Designing a minibinder for an SCP2 sterol-binding domain

How can a small protein grip a surface that is part greasy and part polar? This site, on an SCP2 sterol-binding domain-containing protein from Chloroflexota, sets methionine-rich helices beside a strand with backbone groups available for hydrogen bonding, and has charged residues nearby. All structures and outcomes here are computational predictions, and none comes from an assay.

Target sequence: MSELVEIFEKIVGRFDASKMAGLNATVQFDLGTGNQHHLIIANGTMKHGQGMAEKADATLTMASEDFVALTKGQLNPMNAFMSGKIKVAGDMGLVMKLQSLLTG

Starting binder, 76 residues: SEERIVFEGRYLVIPTREGPVKIDLKKLAREAEPPEEFARILLEMTADYIKRQNPPGFDIEEFAEGMRKLYRFLRQ

In silico complex, binder last:
Amino acid sequence: MSELVEIFEKIVGRFDASKMAGLNATVQFDLGTGNQHHLIIANGTMKHGQGMAEKADATLTMASEDFVALTKGQLNPMNAFMSGKIKVAGDMGLVMKLQSLLTG
Amino acid sequence: SEERIVFEGRYLVIPTREGPVKIDLKKLAREAEPPEEFARILLEMTADYIKRQNPPGFDIEEFAEGMRKLYRFLRQ
């Protein structure tokens, strides 16, 4: 199991439906060539898929090593964002809502 | 086919009919107090985009809260 796949499965395991009730959304993660992943939130569940989702409400783009550092608490999210390590297209509010799961 | 709003570095890029508009969020944060005013200005700047694109799942309150959080970071 790749490090990225393991990270996304841990994020799914941390998902708490009670904190995100009624959320239906898809977030695309573009972490470099061959490192596309997505999270689908629907019906009180979160699922991980590899590759490009058919549609995404937001797309987070960053280098895979920076993403890994972010999830391990080795990179401050706002500093990474302001330094240009993180690009968000689409629903930024959705990405910010998921921030604690990504770092957590 | 459709361009989306983009946050990258200190900038927010908003698609408009006249082309993309690039907003320096750090500069705006120095000029707009309190956090609620910063969020209000950005909502106003994105209003036409939101109306034209009708993006699925866009939540005004989540966007505003995100912008208030960003303001506090930018003012450090």
């Amino acid at each position: 199991m790749s490090e990225l796949v393991e990270i996304f499965e841990k994020i799914v395991g941390r998902f708490d439906a009670s904190k995100m009730a009624g959320l239906n959304a898809t977030v695309q993660f573009d972490l470099g060539t061959g490192n596309q992943h997505h999270l689908i939130i629907a019906n009180g569940t979160m699922k991980h898929g590899q590759g490009m989702a058919e549609k995404a409400d937001a797309t987070l783009t960053m280098a895979s090593e920076d993403f890994v550092a972010l999830t391990k608490g080795q990179l401050n999210p706002m500093n990474a964002f302001m330094s240009g390590k993180i690009k968000v297209a689409g629903d930024m509010g959705l990405v910010m809502k998921l921030q604690s799961l990504l770092t957590g | 086919s459709e361009e989306r709003i983009v946050f990258e570095g200190r900038y927010l890029v908003i698609p408009t009919r006249e082309g993309p508009v690039k907003i320096d969020l750090k500069k705006l944060a120095r000029e707009a107090e309190p956090p609620e005013e910063f969020a209000r200005i950005l909502l106003e700047m994105t209003a036409d985009y939101i109306k034209r694109q009708n993006p699925p799942g866009f939540d005004i309150e989540e966007f505003a809260e995100g912008m208030r959080k960003l303001y506090r970071f930018l003012r450090q």

Each mutant is compared with the baseline, the best design so far. Edits are always in the binder.

Problem: Arginine 4 to leucine changes a loop residue that hydrogen-bonds to target Thr59 and rests against Ala89 and Gly90. How does its predicted binding stack up against the baseline?

Solution: It falls behind, with no reliable pose. Leucine's side chain cannot hydrogen-bond, which probably costs it the link to Thr59.

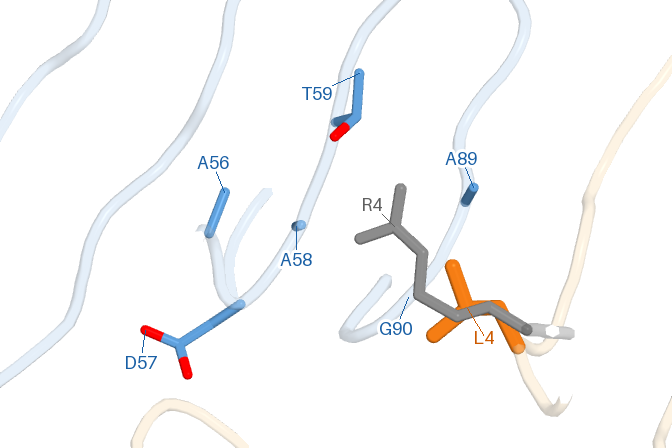
Arginine 4 to leucine near target Thr59, Ala89 and Gly90, with the old side chain gray, the new one orange and target residues blue. Throughout, dashed lines are the polar contacts of just the one model drawn; a bond that most other predictions lack is treated as absent in the text.

Problem: Valine 6 to glutamate alters the binder's first strand where it lies against target Lys87 and Ala89. Is predicted binding weaker or stronger?

Solution: Weaker, and the placement is uncertain. A nearby lysine does not guarantee a salt bridge, and valine's compact, strand-favoring shape may matter more.

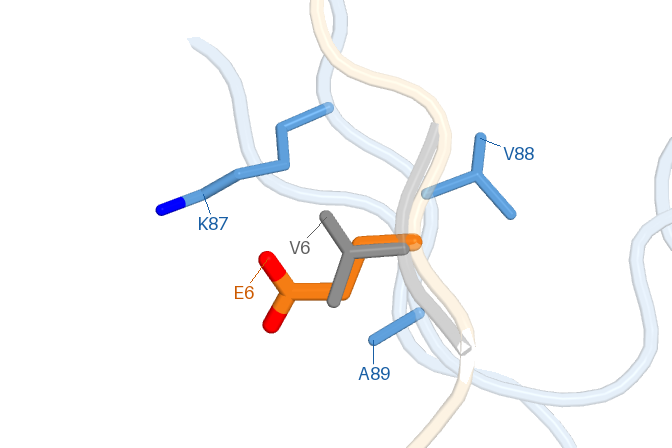
Valine 6 to glutamate beside target Lys87, Val88 and Ala89.

Problem: Leucine 70 to isoleucine reshapes a residue in the third helix that touches target Met82. Is modelled binding preserved?

Solution: Preserved and improved, so this becomes the baseline. Ile70 reaches target Met78 as well as Met82, suggesting that the shifted branch fits these flexible, greasy side chains better.

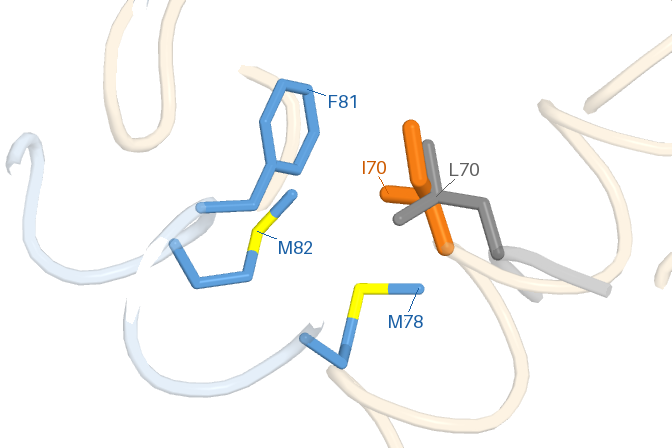
Leucine 70 to isoleucine with target Met78, Phe81 and Met82.

Problem: Phenylalanine 73 to arginine replaces a ring in the same helix that lies against target Met78, Asn79 and Met82. Is the mutant predicted to outperform the baseline?

Solution: No, it underperforms badly and finds no convincing pose. A charge is probably a poor substitute for a ring among methionines.

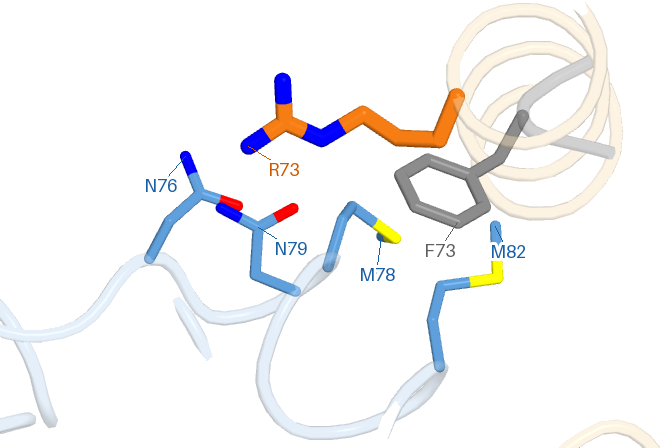
Phenylalanine 73 to arginine near target Met78, Asn79 and Met82.

Problem: Glutamine 53 to aspartate affects a residue in the second helix with no steady target contact. What is the computed verdict?

Solution: Beneficial, and the edit is kept. Asp53 makes no steady contact either, but binder Pro55 now meets target Asp57, and binder Phe58 meets target Asp91. Binder Asp59 takes over from Glu62 in the salt bridge to target Lys97. The effect appears indirect, perhaps through repositioning of the following loop.

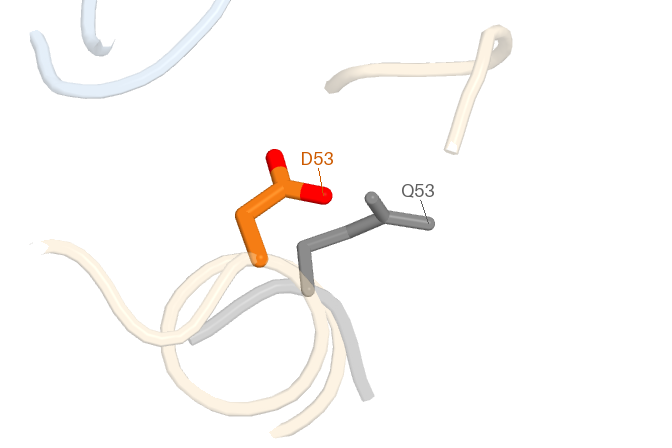
Glutamine 53 to aspartate, with the old binder laid onto the new pose and no target residue close enough to draw.

Problem: Phenylalanine 7 to threonine comes with glutamate 62 to aspartate. Strand residue Phe7 nestles against target Phe81 and Met92 and forms a backbone hydrogen bond with Val88, while Glu62, in the third helix, touches target Lys97. How does the pair compare with the baseline in the prediction?

Solution: Far behind, without a dependable pose. Losing the ring's nonpolar surface is a plausible cause, but this mutant cannot separate the edits.

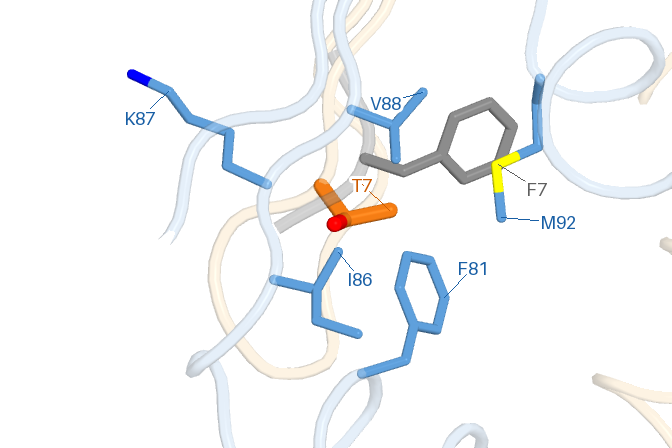
Phenylalanine 7 to threonine, laid onto the earlier pose, near target Phe81, Val88 and Met92.

Problem: Phenylalanine 7 to methionine, alone, puts a flexible nonpolar chain where the ring meets target Phe81 and Met92. Should we expect weaker or stronger binding?

Solution: Much weaker, with no settled placement. Greasiness alone seems insufficient, so the ring's flat, rigid shape probably counts.

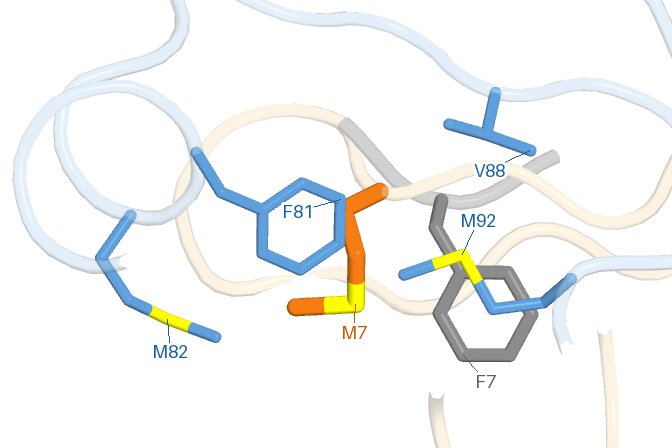
Phenylalanine 7 to methionine, laid onto the earlier pose, near target Phe81, Met82, Val88 and Met92.

Problem: Phenylalanine 63 to tyrosine adds a hydroxyl to a ring in the third helix that contacts target Met92. Is predicted binding preserved?

Solution: Yes, essentially, and the baseline stays. Tyr63 only grazes target Met92 and Gly93, so the hydroxyl seems to offer little.

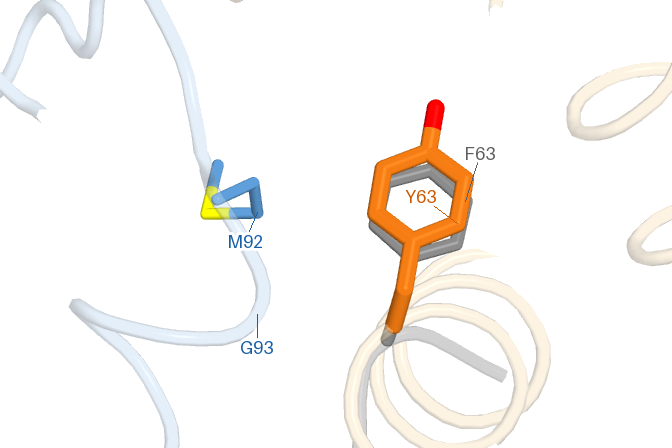
Phenylalanine 63 to tyrosine beside target Met92 and Gly93.

Problem: Methionine 67 to serine shrinks a residue in that helix that just brushes target Met92. Does the modelled mutant outperform the baseline?

Solution: No, it does far worse and cannot be placed reliably. So light a contact hardly explains this; Met67 may support the binder's own core.

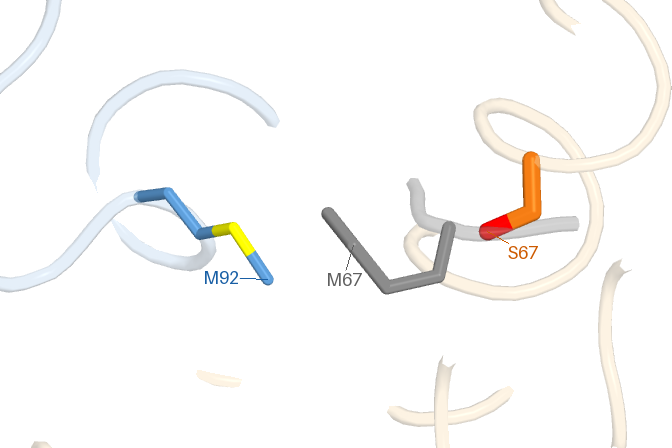
Methionine 67 to serine near target Met92.

Problem: Glutamate 8 to tryptophan comes with glycine 57 to asparagine. Strand residue Glu8 rests on target Lys87, and loop residue Gly57 skims target Leu23 and Asn24. What is the predicted verdict?

Solution: Beneficial, and both edits carry forward. Trp8 lies against target Gly84 and Lys87 and hydrogen-bonds to the Gly84 backbone, while Asn57 hydrogen-bonds to the target Asn24 backbone. Binder Glu62 regains its salt bridge to Lys97, and the contacts gained by binder Pro55, Phe58 and Asp59 disappear. Either new hydrogen bond could help, so neither edit earns sole credit.

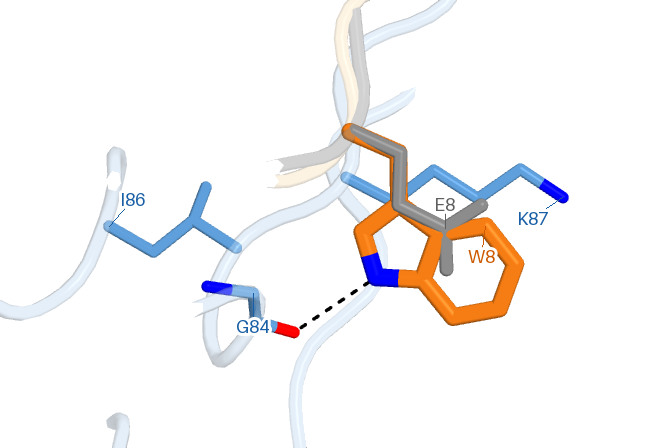
Glutamate 8 to tryptophan with target Gly84, Ile86 and Lys87.

Problem: Phenylalanine 7 to valine offers a small, strand-favoring side chain to target Phe81 and Met92. Where does its computed binding stand against the baseline?

Solution: Far behind. Val7 keeps both partners and the backbone bond to Val88. Binder Glu62 gains contact with target Gly93, while binder Ile5 stops packing against Gly90. Valine probably touches the same residues without filling the space as the ring does.

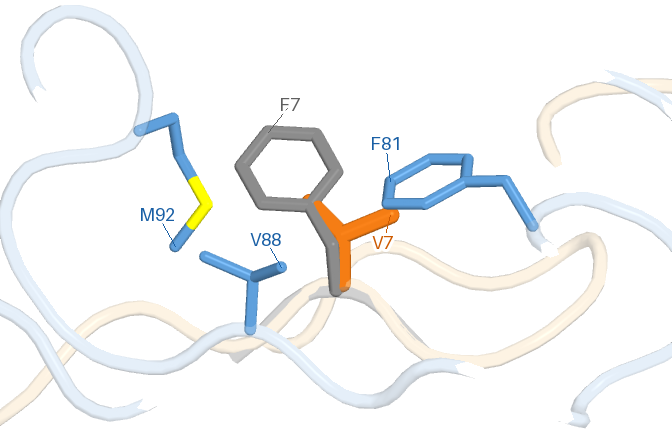
Phenylalanine 7 to valine with target Phe81, Val88 and Met92.

Problem: Arginine 10 to glutamine comes with leucine 74 to phenylalanine. Loop residue Arg10 grazes target Met82, and Leu74, in the third helix, sits against it. Is the pair expected to bind more weakly or more strongly?

Solution: More weakly. Both new residues meet Met82 much as before, but binder Ile70 loses a contact it has in the baseline with target Phe81. The larger ring may nudge the helix, though either edit could be responsible.

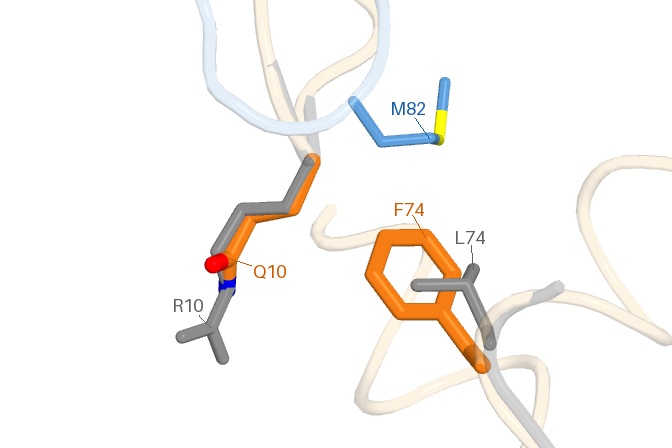
Leucine 74 to phenylalanine and arginine 10 to glutamine around target Met82.

Problem: Isoleucine 70 to tyrosine changes a residue now touching target Met78, Phe81 and Met82. Is binding preserved in the prediction?

Solution: No, it is greatly reduced, and no trustworthy pose emerges. A spot that accepts leucine and prefers isoleucine is probably too tight or too nonpolar for tyrosine.

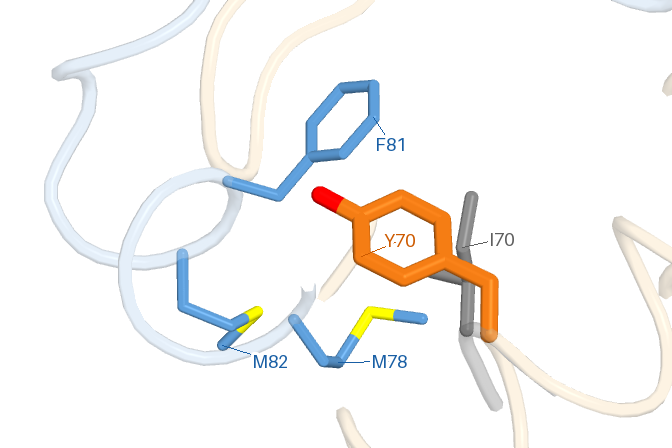
Isoleucine 70 to tyrosine with target Met78, Phe81 and Met82.

Problem: Leucine 43 to alanine trims a residue in the second helix that has no steady target contact. Is this mutant computed to outperform the baseline?

Solution: Yes, and it becomes the new baseline. Ala43 also stays clear of the target, so the contacts do not explain the gain. Alanine's preference for helices might contribute.

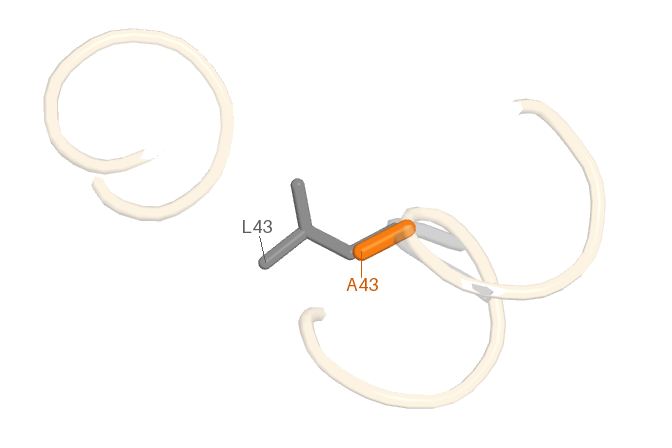
Leucine 43 to alanine, with no target residue close enough to draw.

Problem: Phenylalanine 7 to valine returns, now alongside Ala43, again replacing the ring against target Phe81 and Met92. What is the modelled verdict?

Solution: Strongly detrimental, this time with no credible pose. The repeat supports a need for the ring's size and shape.

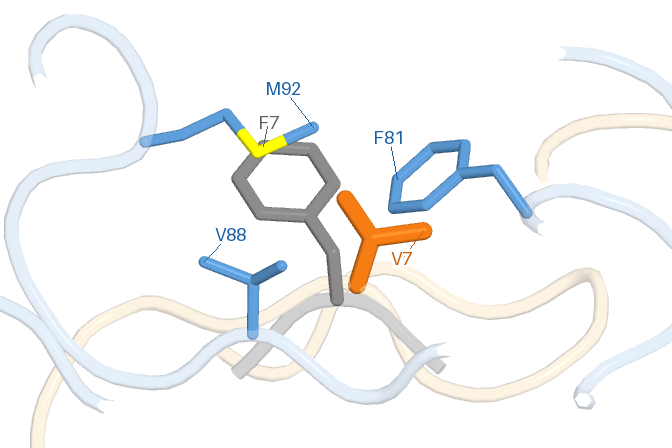
Phenylalanine 7 to valine, laid onto the earlier pose, near target Phe81, Val88 and Met92.

Problem: Phenylalanine 73 to asparagine puts a neutral amide where the ring meets target Met78, Asn79 and Met82. How does predicted binding stack up against the baseline?

Solution: Far behind, with the binder's position unresolved. Since an uncharged replacement also suffers, lost packing is a likelier explanation than charge alone.

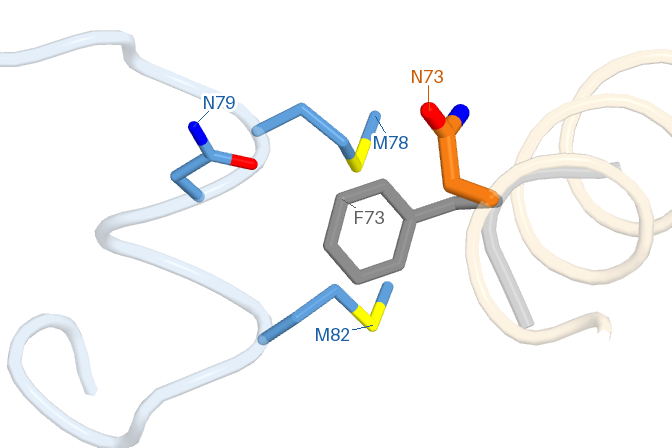
Phenylalanine 73 to asparagine near target Met78, Asn79 and Met82.

Problem: Arginine 4 to tyrosine comes with glutamate 62 to aspartate. Arg4 now hydrogen-bonds to target Thr59 and the Ala56 backbone and lies against Ala89 and Gly90, while Glu62 pairs with target Lys97. Is computed binding weaker or stronger?

Solution: Much weaker. Tyr4 keeps only the Gly90 contact, whereas Asp62 retains the salt bridge. Binder Ile5 and Asn57 lose packing against target Gly90 and Leu23, respectively. New contacts do not compensate: binder Phe7 with Met82, Ile70 with Met78, and a hydrogen bond from Asn57 to target Asp57. Arginine's lost hydrogen bonds are the likelier cause, consistent with the leucine mutant, but the aspartate is never tested alone.

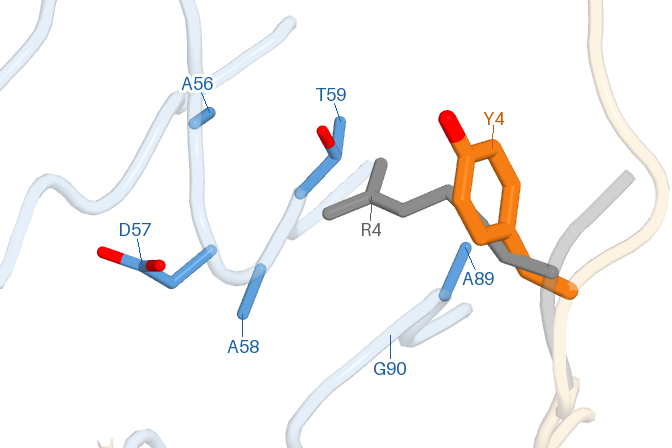
Arginine 4 to tyrosine near target Ala56, Thr59, Ala89 and Gly90.

Problem: Phenylalanine 73 to valine presents a smaller nonpolar group to target Met78, Asn79 and Met82. Is modelled binding preserved?

Solution: No, it drops sharply. Val73 touches both methionines but misses Asn79, and binder Ile5 loses its packing against target Gly90. With arginine and asparagine also faring poorly, this position appears to need a broad nonpolar face.

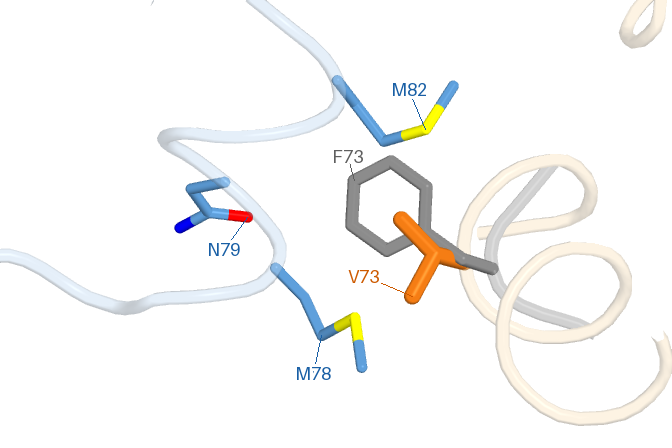
Phenylalanine 73 to valine with target Met78, Asn79 and Met82.

The best design overall carries glutamate 8 to tryptophan, leucine 43 to alanine, glutamine 53 to aspartate, glycine 57 to asparagine and leucine 70 to isoleucine. It is predicted to bind far better than the start, and its interface is modelled with confidence.

Final binder: SEERIVFWGRYLVIPTREGPVKIDLKKLAREAEPPEEFARILAEMTADYIKRDNPPNFDIEEFAEGMRKIYRFLRQ

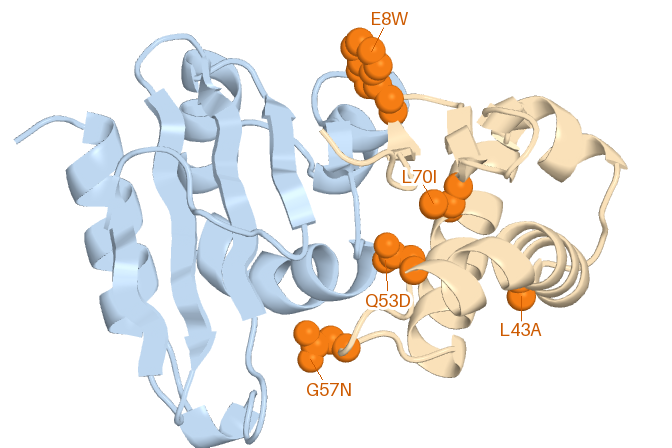
The final complex, with the target pale blue, the binder pale orange and side chains that differ from the start as orange spheres.

What does this target want? The predictions favor a binder strand that pairs, through the Ile5 and Phe7 backbones, with target Gly90 and Val88. Along it belong a long hydrogen-bond donor at Arg4, compact Val6, and the Phe7 ring against target Phe81 and Met92. In the third helix, they favor nonpolar side chains around target Met82: compact Ile70, aromatic Phe73 and Leu74. At the edges, Trp8 and Asn57, favored as a pair, bond to the target backbone, and Glu62 meets target Lys97. Ala43 and Asp53 appear to help indirectly.

The predictions argue against giving up either ring at binder positions 7 and 73, replacing Arg4, putting glutamate at 6 or tyrosine at 70, and shrinking Met67 to serine despite its light touch on the target.